User: An arginine sits on a helix at the target site, just past a short loop. What antibody faces it?

Advisor: An Fv, set against an LprI N-terminal domain-containing protein, of the lysozyme inhibitor family, from Rhodobacterales. All structures and binding effects here are model predictions, and experiments might disagree.

User: These are the sequences, numbered sequentially along each chain.

Target: MAKLHHTLGTLCAALIWIAALSAPASGLPAAKRDLAYVFADCAGRMSAMMEFQWMFDGAASERTDVTITRFDVLIDATAGPEQTGRELLNWRIEAKMAQSRLLNLATFGQDERLRRQAARAAAQYVAHCEALLLG

Starting design: VH: QVQLQQSGAELARPGASVKLSCKASGYTKRNYLTSWVKQRTGQGLEWIGENAPYRAYPYHNEKFRGKATLTADKSSSTAYVQLSSLTSEDSAVYFCARFDIQYGLNYWGQGTLVTVSA VL: DVLMTQTPLSLPVSLGDQASISCRSSQSLVSSNGDTNLEWYLQKPGQSPKLLIYKVSNRASGVPDRFSGSGSGTDFTLKISRVEAEDLGVYYCFQSSLAQLTFGGGTKLEIK

In silico complex, binder last:
Amino acid sequence: MAKLHHTLGTLCAALIWIAALSAPASGLPAAKRDLAYVFADCAGRMSAMMEFQWMFDGAASERTDVTITRFDVLIDATAGPEQTGRELLNWRIEAKMAQSRLLNLATFGQDERLRRQAARAAAQYVAHCEALLLG
Amino acid sequence: QVQLQQSGAELARPGASVKLSCKASGYTKRNYLTSWVKQRTGQGLEWIGENAPYRAYPYHNEKFRGKATLTADKSSSTAYVQLSSLTSEDSAVYFCARFDIQYGLNYWGQGTLVTVSA
Amino acid sequence: DVLMTQTPLSLPVSLGDQASISCRSSQSLVSSNGDTNLEWYLQKPGQSPKLLIYKVSNRASGVPDRFSGSGSGTDFTLKISRVEAEDLGVYYCFQSSLAQLTFGGGTKLEIK
Repeated sequence: MAKLHHTLGTLCAALIWIAALSAPASGLPAAKRDLAYVFADCAGRMSAMMEFQWMFDGAASERTDVTITRFDVLIDATAGPEQTGRELLNWRIEAKMAQSRLLNLATFGQDERLRRQAARAAAQYVAHCEALLLG
Repeated sequence: QVQLQQSGAELARPGASVKLSCKASGYTKRNYLTSWVKQRTGQGLEWIGENAPYRAYPYHNEKFRGKATLTADKSSSTAYVQLSSLTSEDSAVYFCARFDIQYGLNYWGQGTLVTVSA
Repeated sequence: DVLMTQTPLSLPVSLGDQASISCRSSQSLVSSNGDTNLEWYLQKPGQSPKLLIYKVSNRASGVPDRFSGSGSGTDFTLKISRVEAEDLGVYYCFQSSLAQLTFGGGTKLEIK
């Protein structure tokens, strides 16, 4: 039972990843659920992380830059002709700005509870993006 | 402040190829695209295509598919356009421009003249 | 397959005049996120184009307030309230809301 639950959990996690990748596009058209949009979102959020880390931890920033490069490759591998460079850039920048807002609140916010909430949210997005690279 | 420096003028024969470069200096982030724009003498501007420093497969204007090949070298902050199978219709000034999603094509190179003559 | 039509092709003016340039798109330029990515550029003789207006009505950095942009959907206008000598050149509208990015044909602003 426990081993079966772990195996089913791994398979369910893979199926959940596929379904989650389809779902986060949140558009009715199938193109909005394309993996390229998911990877562009992650490239944006990790770009915010890299810039934040550069201010405080150069080594972490360099590791995050490698992670961004992996998402760049995945975007190139999955983007179709309907997904223009402008559209993918817009997705990436919106995600970067959203992550930057979380990181700024977590670091410079006036309210300790809000700082902790923002820090957890920022970490959750990073964890989701890193999980996509484990495959 | 970003500056775009383009390669020098090209004189080519019909059927040849030329490769033009556009080097960015100053602060550069991953969140831009490099666009290429053609202008024949006395004519208007034509968008050729664009790519990002991180993409292997750029997006082209369909009119230039097969004519123009866009590439980039992230390590040198340089974008390239290769024009193939040149004809007199390819004689023009070719501009590179940096697309910023907030501001559009807000930085332009000085242009490269390509002259195709028999 | 977006067609961008500018009128007039040539606009002769005297210094100090108001100038008005029209740009019309064959398709709506409102993107799915509600933005309208319509820009105006000025190209002076022998120079590269320079961004004047982005997103219909926002002046680029360093652009004087005598330049104003307006419009929506398919119809857009650039106005210059008092033309100065440095304003002479060719004006282009440009759309980046749709996949095949497109310049208008240009409008030459010149002295009578």

Binder residues carry VH or VL, target residues no prefix, and the best design so far is the template. Which binds more strongly, VH Arg30→Gln + VH Phe99→Arg or the template?

Advisor: The template, by prediction. Its VH Arg30 forms salt bridges with Asp65 and Asp72, while VH Phe99 rests against Arg86 and Leu89. The variant cannot be placed reliably. Lost charge pairing or a new positive charge beside Arg86 could be responsible.

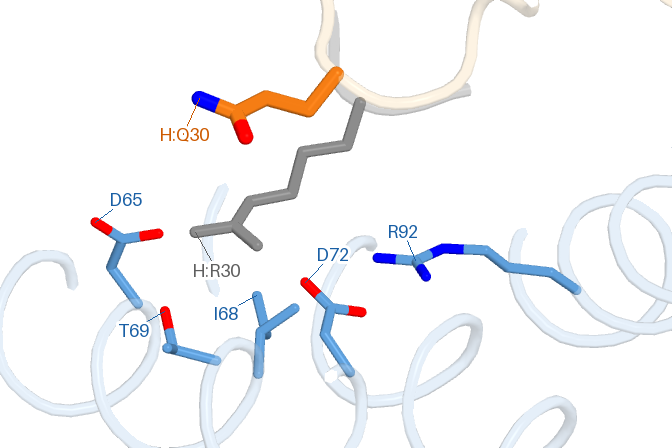
VH Arg30→Gln overlaid on the earlier pose near Asp65 and Asp72, with the old side chain gray, the new orange and target residues blue. The close-ups each come from a single predicted structure, whose polar contacts are dashed; the text follows the consensus of the predictions, so the two can differ.

User: Would skipping VH Tyr54→Thr mean missing a better binder?

Advisor: No, predicted binding declines. The tyrosine ring in CDR-H2 lies against Asp72 and Arg92. Threonine is probably too short to replace it, though its placement is uncertain.

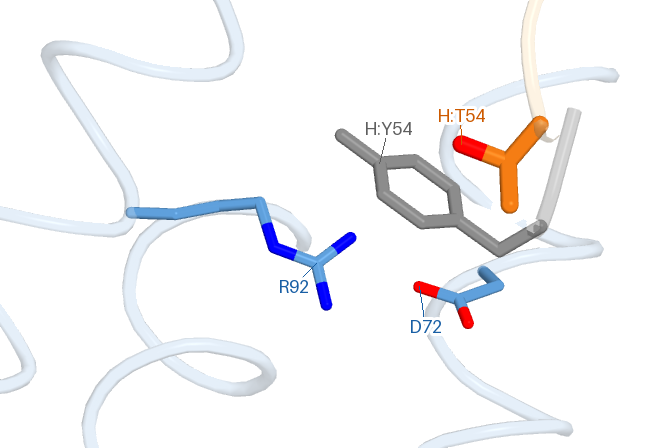
VH Tyr54→Thr with Asp72 and Arg92.

User: Should I expect VH Tyr32→Asp to leave binding intact?

Advisor: Expect a change for the worse. This CDR-H1 tyrosine only grazes Leu89, and the variant has no dependable pose, so contacts explain little. The ring may support its own loop.

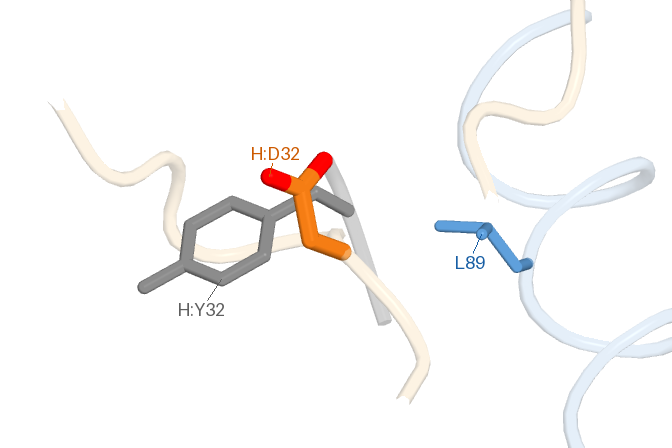
VH Tyr32→Asp with Leu89.

User: Does VH Lys29→Ser + VH Glu50→Leu do anything to binding?

Advisor: Yes, it weakens predicted binding, with no clear pose. Serine removes a positive charge near Lys96, but leucine cannot keep VH Glu50's salt bridge to Arg86. That loss may outweigh any relief.

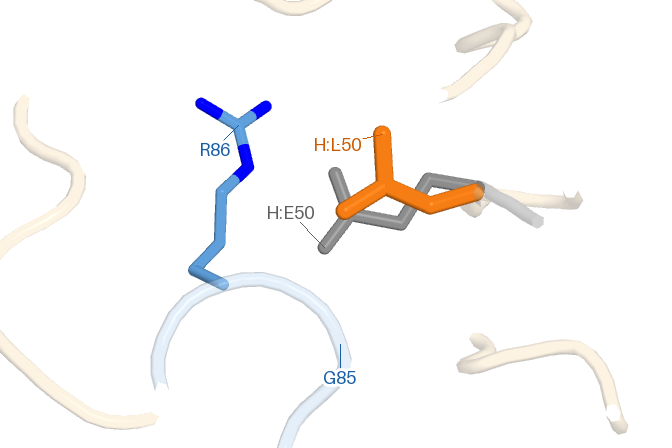
VH Glu50→Leu overlaid on the earlier pose, beside Gly85 and Arg86.

User: Is VH Leu33→Phe + VH Leu105→Phe likely to reinforce the interaction?

Advisor: No, the model suggests it is undermined. VH Leu33 fits against Gly85, Arg86 and Leu89, whereas VH Leu105 has no lasting target contact. The larger rings may crowd the interface or the antibody itself, but the variant's geometry is unresolved.

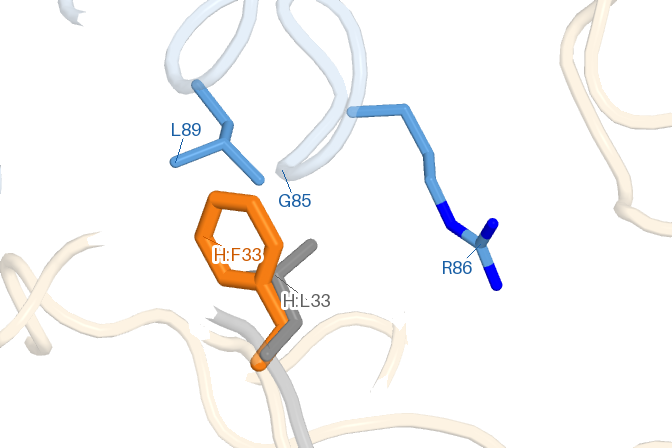
VH Leu33→Phe overlaid on the earlier pose, with Gly85, Arg86 and Leu89.

User: How does VL Ser96→Asp rank against the template?

Advisor: The template is predicted to bind more strongly. This CDR-L3 serine brushes Arg86, so an acid might seem complementary, but no trustworthy pose emerges. The contacts leave the decline unexplained.

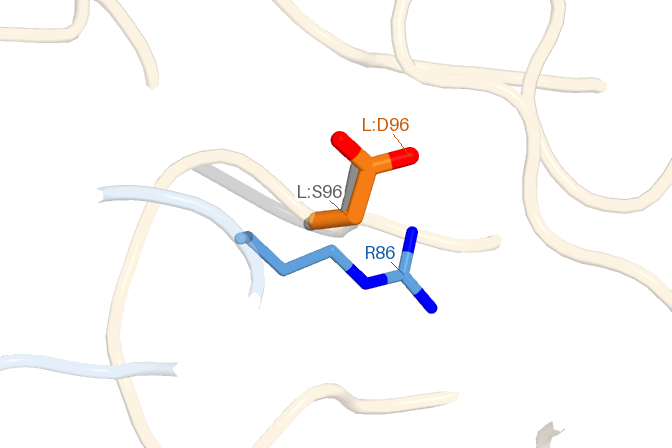
VL Ser96→Asp overlaid on the earlier pose, near Arg86.

User: Would I miss a better binder by dropping VH Phe99→Met + VH Ile101→Pro?

Advisor: Yes, predicted binding improves, and this becomes the template. In CDR-H3, methionine keeps the contact with Arg86 but gives up Leu89. Proline retains isoleucine's packing against Leu89, Asn90 and Ile93, adding a backbone hydrogen bond to Arg86.

The pose shifts, and Arg86 trades its salt bridge with VH Glu50 for one with VL Glu39, also bonding to the VH Gln102 backbone. The gain may reflect this reseating of the arginine.

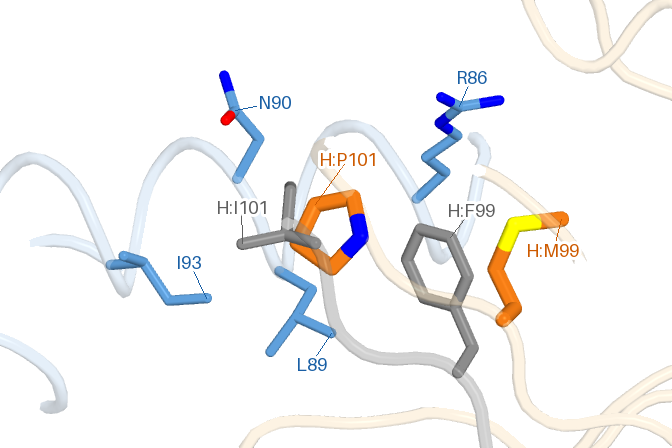
VH Phe99→Met + VH Ile101→Pro with Arg86, Leu89, Asn90 and Ile93.

User: Should binding stay the same with VH Pro101→Gly + VL Asn37→Phe?

Advisor: It changes for the better in the model, so both mutations carry forward. Glycine gives up proline's contacts apart from a faint touch on Ile93. In CDR-L1, phenylalanine meets Asn90, whereas asparagine lay against Arg86. The pose moves again, and VH Asn31 gains a hydrogen bond to Ser47. A flexible loop and a broad ring may cooperate, but their contributions cannot be separated.

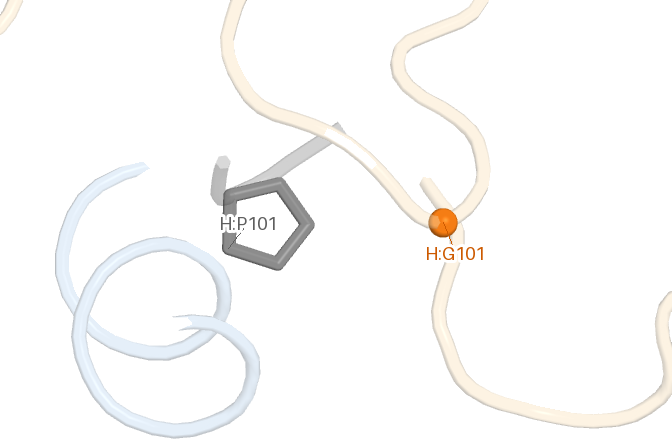
VH Pro101→Gly, with the old binder overlaid on the new pose and no target residue close enough to draw.

User: Does VL Asn33→Arg + VL Asp35→Leu affect binding at all?

Advisor: Not really; it is predicted to be neutral, and the template stays. Arginine exchanges asparagine's contact with Lys32 for packing against Tyr37 and Trp91 and a hydrogen bond to Tyr37. Leucine removes a negative charge near Glu94 but finds no stable contact. These apparent benefits bring no net gain.

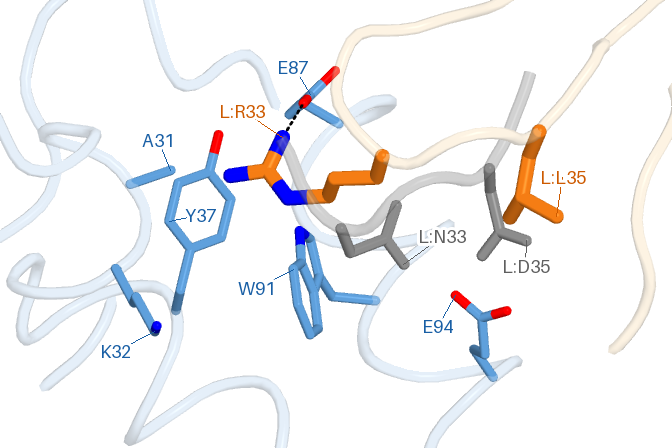
VL Asn33→Arg + VL Asp35→Leu with Lys32, Tyr37, Trp91 and Glu94.

User: Is the interaction likely to be strengthened by VH Arg55→Asn?

Advisor: No, it is predicted to be severely undermined. The CDR-H2 arginine forms a salt bridge with Asp76, which the short, neutral asparagine hardly reaches. VH Tyr54 also loses its hold on Gly85 and Leu89, suggesting that the bridge anchors the loop.

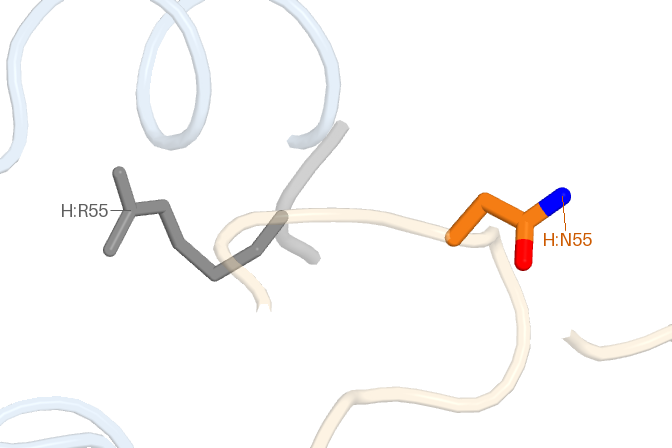
VH Arg55→Asn, with the old binder overlaid on the new pose and no target residue within drawing range.

User: Which binds more strongly, VH Arg30→Trp or the template?

Advisor: The template, by a wide predicted margin. The CDR-H1 arginine pairs with Asp65 and Asp72, hydrogen bonds to Thr69 and lies along Ile68. Tryptophan yields no reliable pose. Like glutamine earlier, it lacks the charge this acidic patch seems to need.

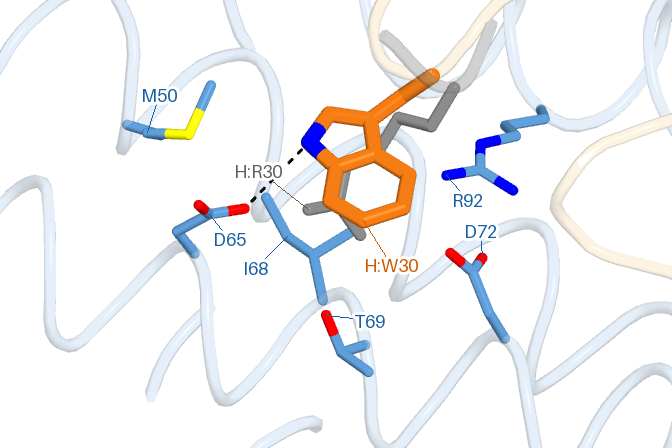
VH Arg30→Trp with Asp65, Ile68, Thr69 and Asp72.

User: If I leave out VH Tyr32→Trp + VH Tyr103→Asn, do I miss a better binder?

Advisor: No, predicted binding falls sharply. VH Tyr32 only skims Leu89, while VH Tyr103 in CDR-H3 leans on Asn90. The variant cannot be positioned with confidence. Losing the latter ring or enlarging the former could disturb the loops.

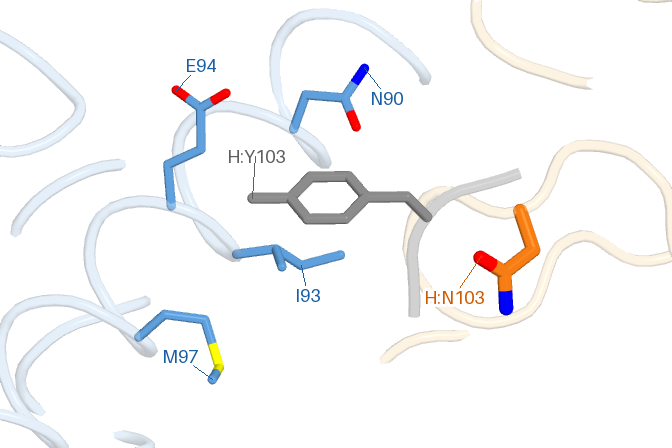
VH Tyr103→Asn with Asn90, Ile93, Glu94 and Met97.

User: Should I expect VH Tyr54→Phe to preserve binding or change it?

Advisor: Expect an improvement, making this the template. Phenylalanine keeps the ring against Asp72, Leu88, Leu89 and Arg92 but loses tyrosine's hydrogen bonds to the Gly85 and Leu89 backbone. VH Arg55 gains packing against Leu88. Burying the hydroxyl may cost more than its bonds repay; alongside the threonine result, this suggests the ring is what matters.

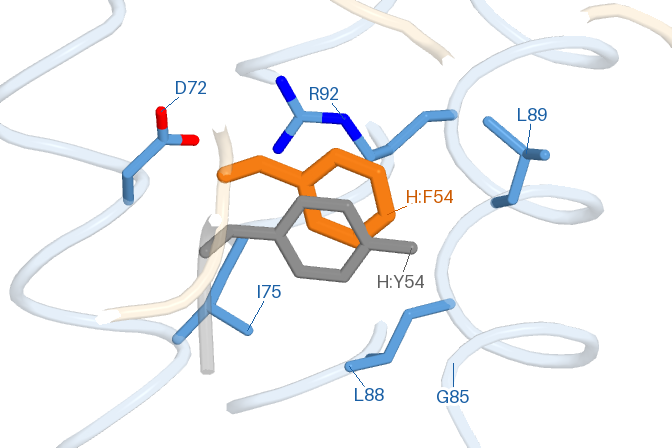
VH Tyr54→Phe with Asp72, Gly85, Leu88, Leu89 and Arg92.

User: Does VH Ala56→Ile + VH Tyr103→Gly make any difference?

Advisor: Yes, it weakens modelled binding. Isoleucine presses against Asp76 in place of alanine's backbone hydrogen bond, glycine loses a glancing contact with Arg86, and VH Phe54 leaves Leu88. Trading a polar bond for hydrocarbon beside an acid seems unfavorable, though glycine may also loosen CDR-H3.

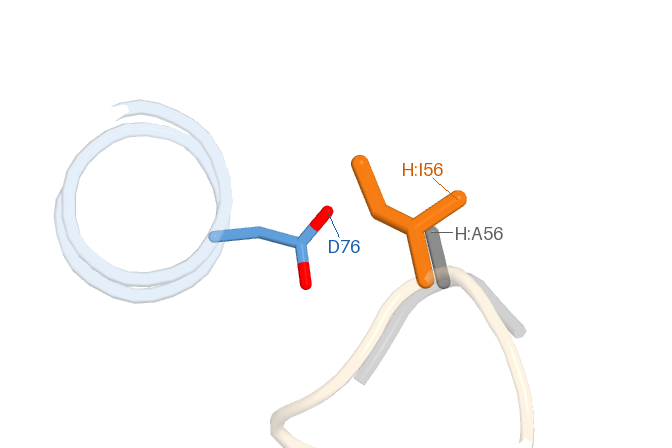
VH Ala56→Ile with Asp76.

User: Is VH Phe54→Lys + VH Gly104→Asp likely to reinforce the interaction?

Advisor: No, it is predicted to be far weaker. Lysine keeps none of the ring's contacts. VH Gly104 just touches Arg86, whereas aspartate pairs with Arg116 and Arg120 in a shifted pose, and VH Asn31 loses its bonds to Ser47 and Arg92. The new salt bridges apparently cannot compensate.

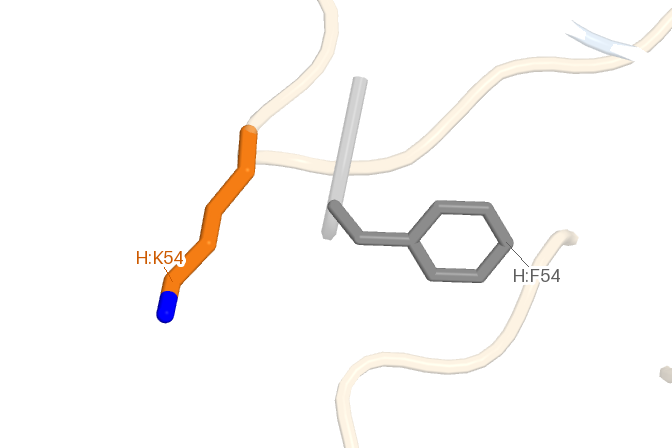
VH Phe54→Lys, with the old binder overlaid on the new pose and no target residue near enough to show.

User: Where does VH Phe54→Lys + VL Phe37→Trp rank against the template?

Advisor: Far below it in predicted binding. Lysine merely brushes Asp76. Tryptophan keeps the Asn90 contact and swaps Glu87 for Arg86, while VL Lys55 loses a salt bridge to Glu94. Both lysine designs fare badly, which points to the missing VH ring without clearing tryptophan.

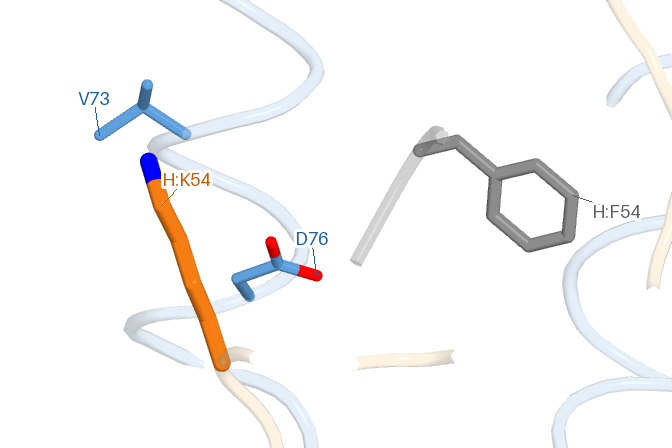
VH Phe54→Lys, with the old binder overlaid on the new pose, near Val73 and Asp76.

User: Would passing over VL Asn33→Ser + VL Leu101→Tyr mean missing a better binder?

Advisor: Yes, it is predicted to bind better and becomes the template. Serine keeps asparagine's contact with Trp91 and adds side-chain and backbone hydrogen bonds to Glu87. In CDR-L3, leucine scarcely reaches Thr84, whereas tyrosine packs against it and bonds to the Arg86 backbone. VL Ser32 and VL Ser96 gain bonds to Glu87 and Arg86, respectively. This polar network plausibly explains the gain, though neither mutation is tested alone.

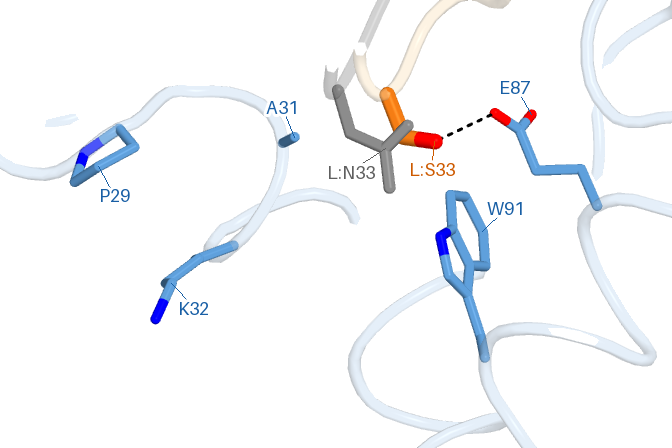
VL Asn33→Ser with Glu87 and Trp91.

User: Which design is best overall, and what does this target want?

Advisor: That last one, predicted to bind far better than the start, with a confidently modelled interface. It carries VH Tyr54→Phe + VH Phe99→Met + VH Ile101→Gly + VL Asn33→Ser + VL Asn37→Phe + VL Leu101→Tyr.

Final design: VH: QVQLQQSGAELARPGASVKLSCKASGYTKRNYLTSWVKQRTGQGLEWIGENAPFRAYPYHNEKFRGKATLTADKSSSTAYVQLSSLTSEDSAVYFCARMDGQYGLNYWGQGTLVTVSA VL: DVLMTQTPLSLPVSLGDQASISCRSSQSLVSSSGDTFLEWYLQKPGQSPKLLIYKVSNRASGVPDRFSGSGSGTDFTLKISRVEAEDLGVYYCFQSSLAQYTFGGGTKLEIK

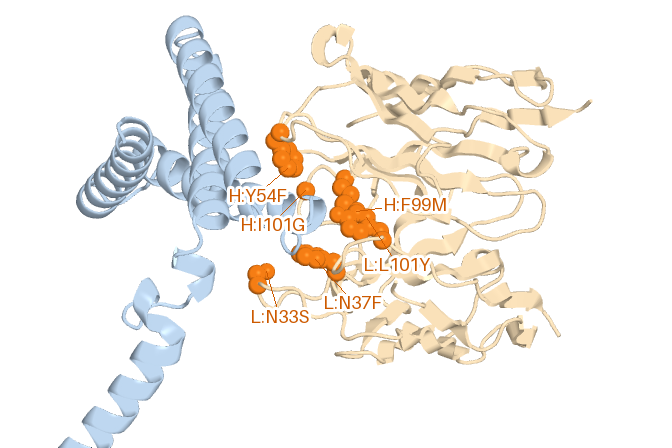
The final complex, with the target pale blue, the binder pale orange and side chains differing from the start as orange spheres.

The predictions favor VH Arg30 facing Asp65 and Asp72, VH Arg55 facing Asp76, and a nonpolar ring at VH 54 against Leu89 and Arg92. Arg86 is held by VL Glu39's charge, packing from VH Met99 and VL Phe37, and hydrogen bonds from VL Ser96 and VL Tyr101. Small hydroxyl side chains in CDR-L1 suit Glu87, and glycine works at VH 101 alongside VL Phe37.

They disfavor neutralizing either arginine, placing a short or charged residue at VH 54, or putting aspartate at VH 32 or VL 96. Extra bulk at VH 32, 33 or 56 and loss of the VH 103 ring also look risky, though that evidence comes only from paired mutations.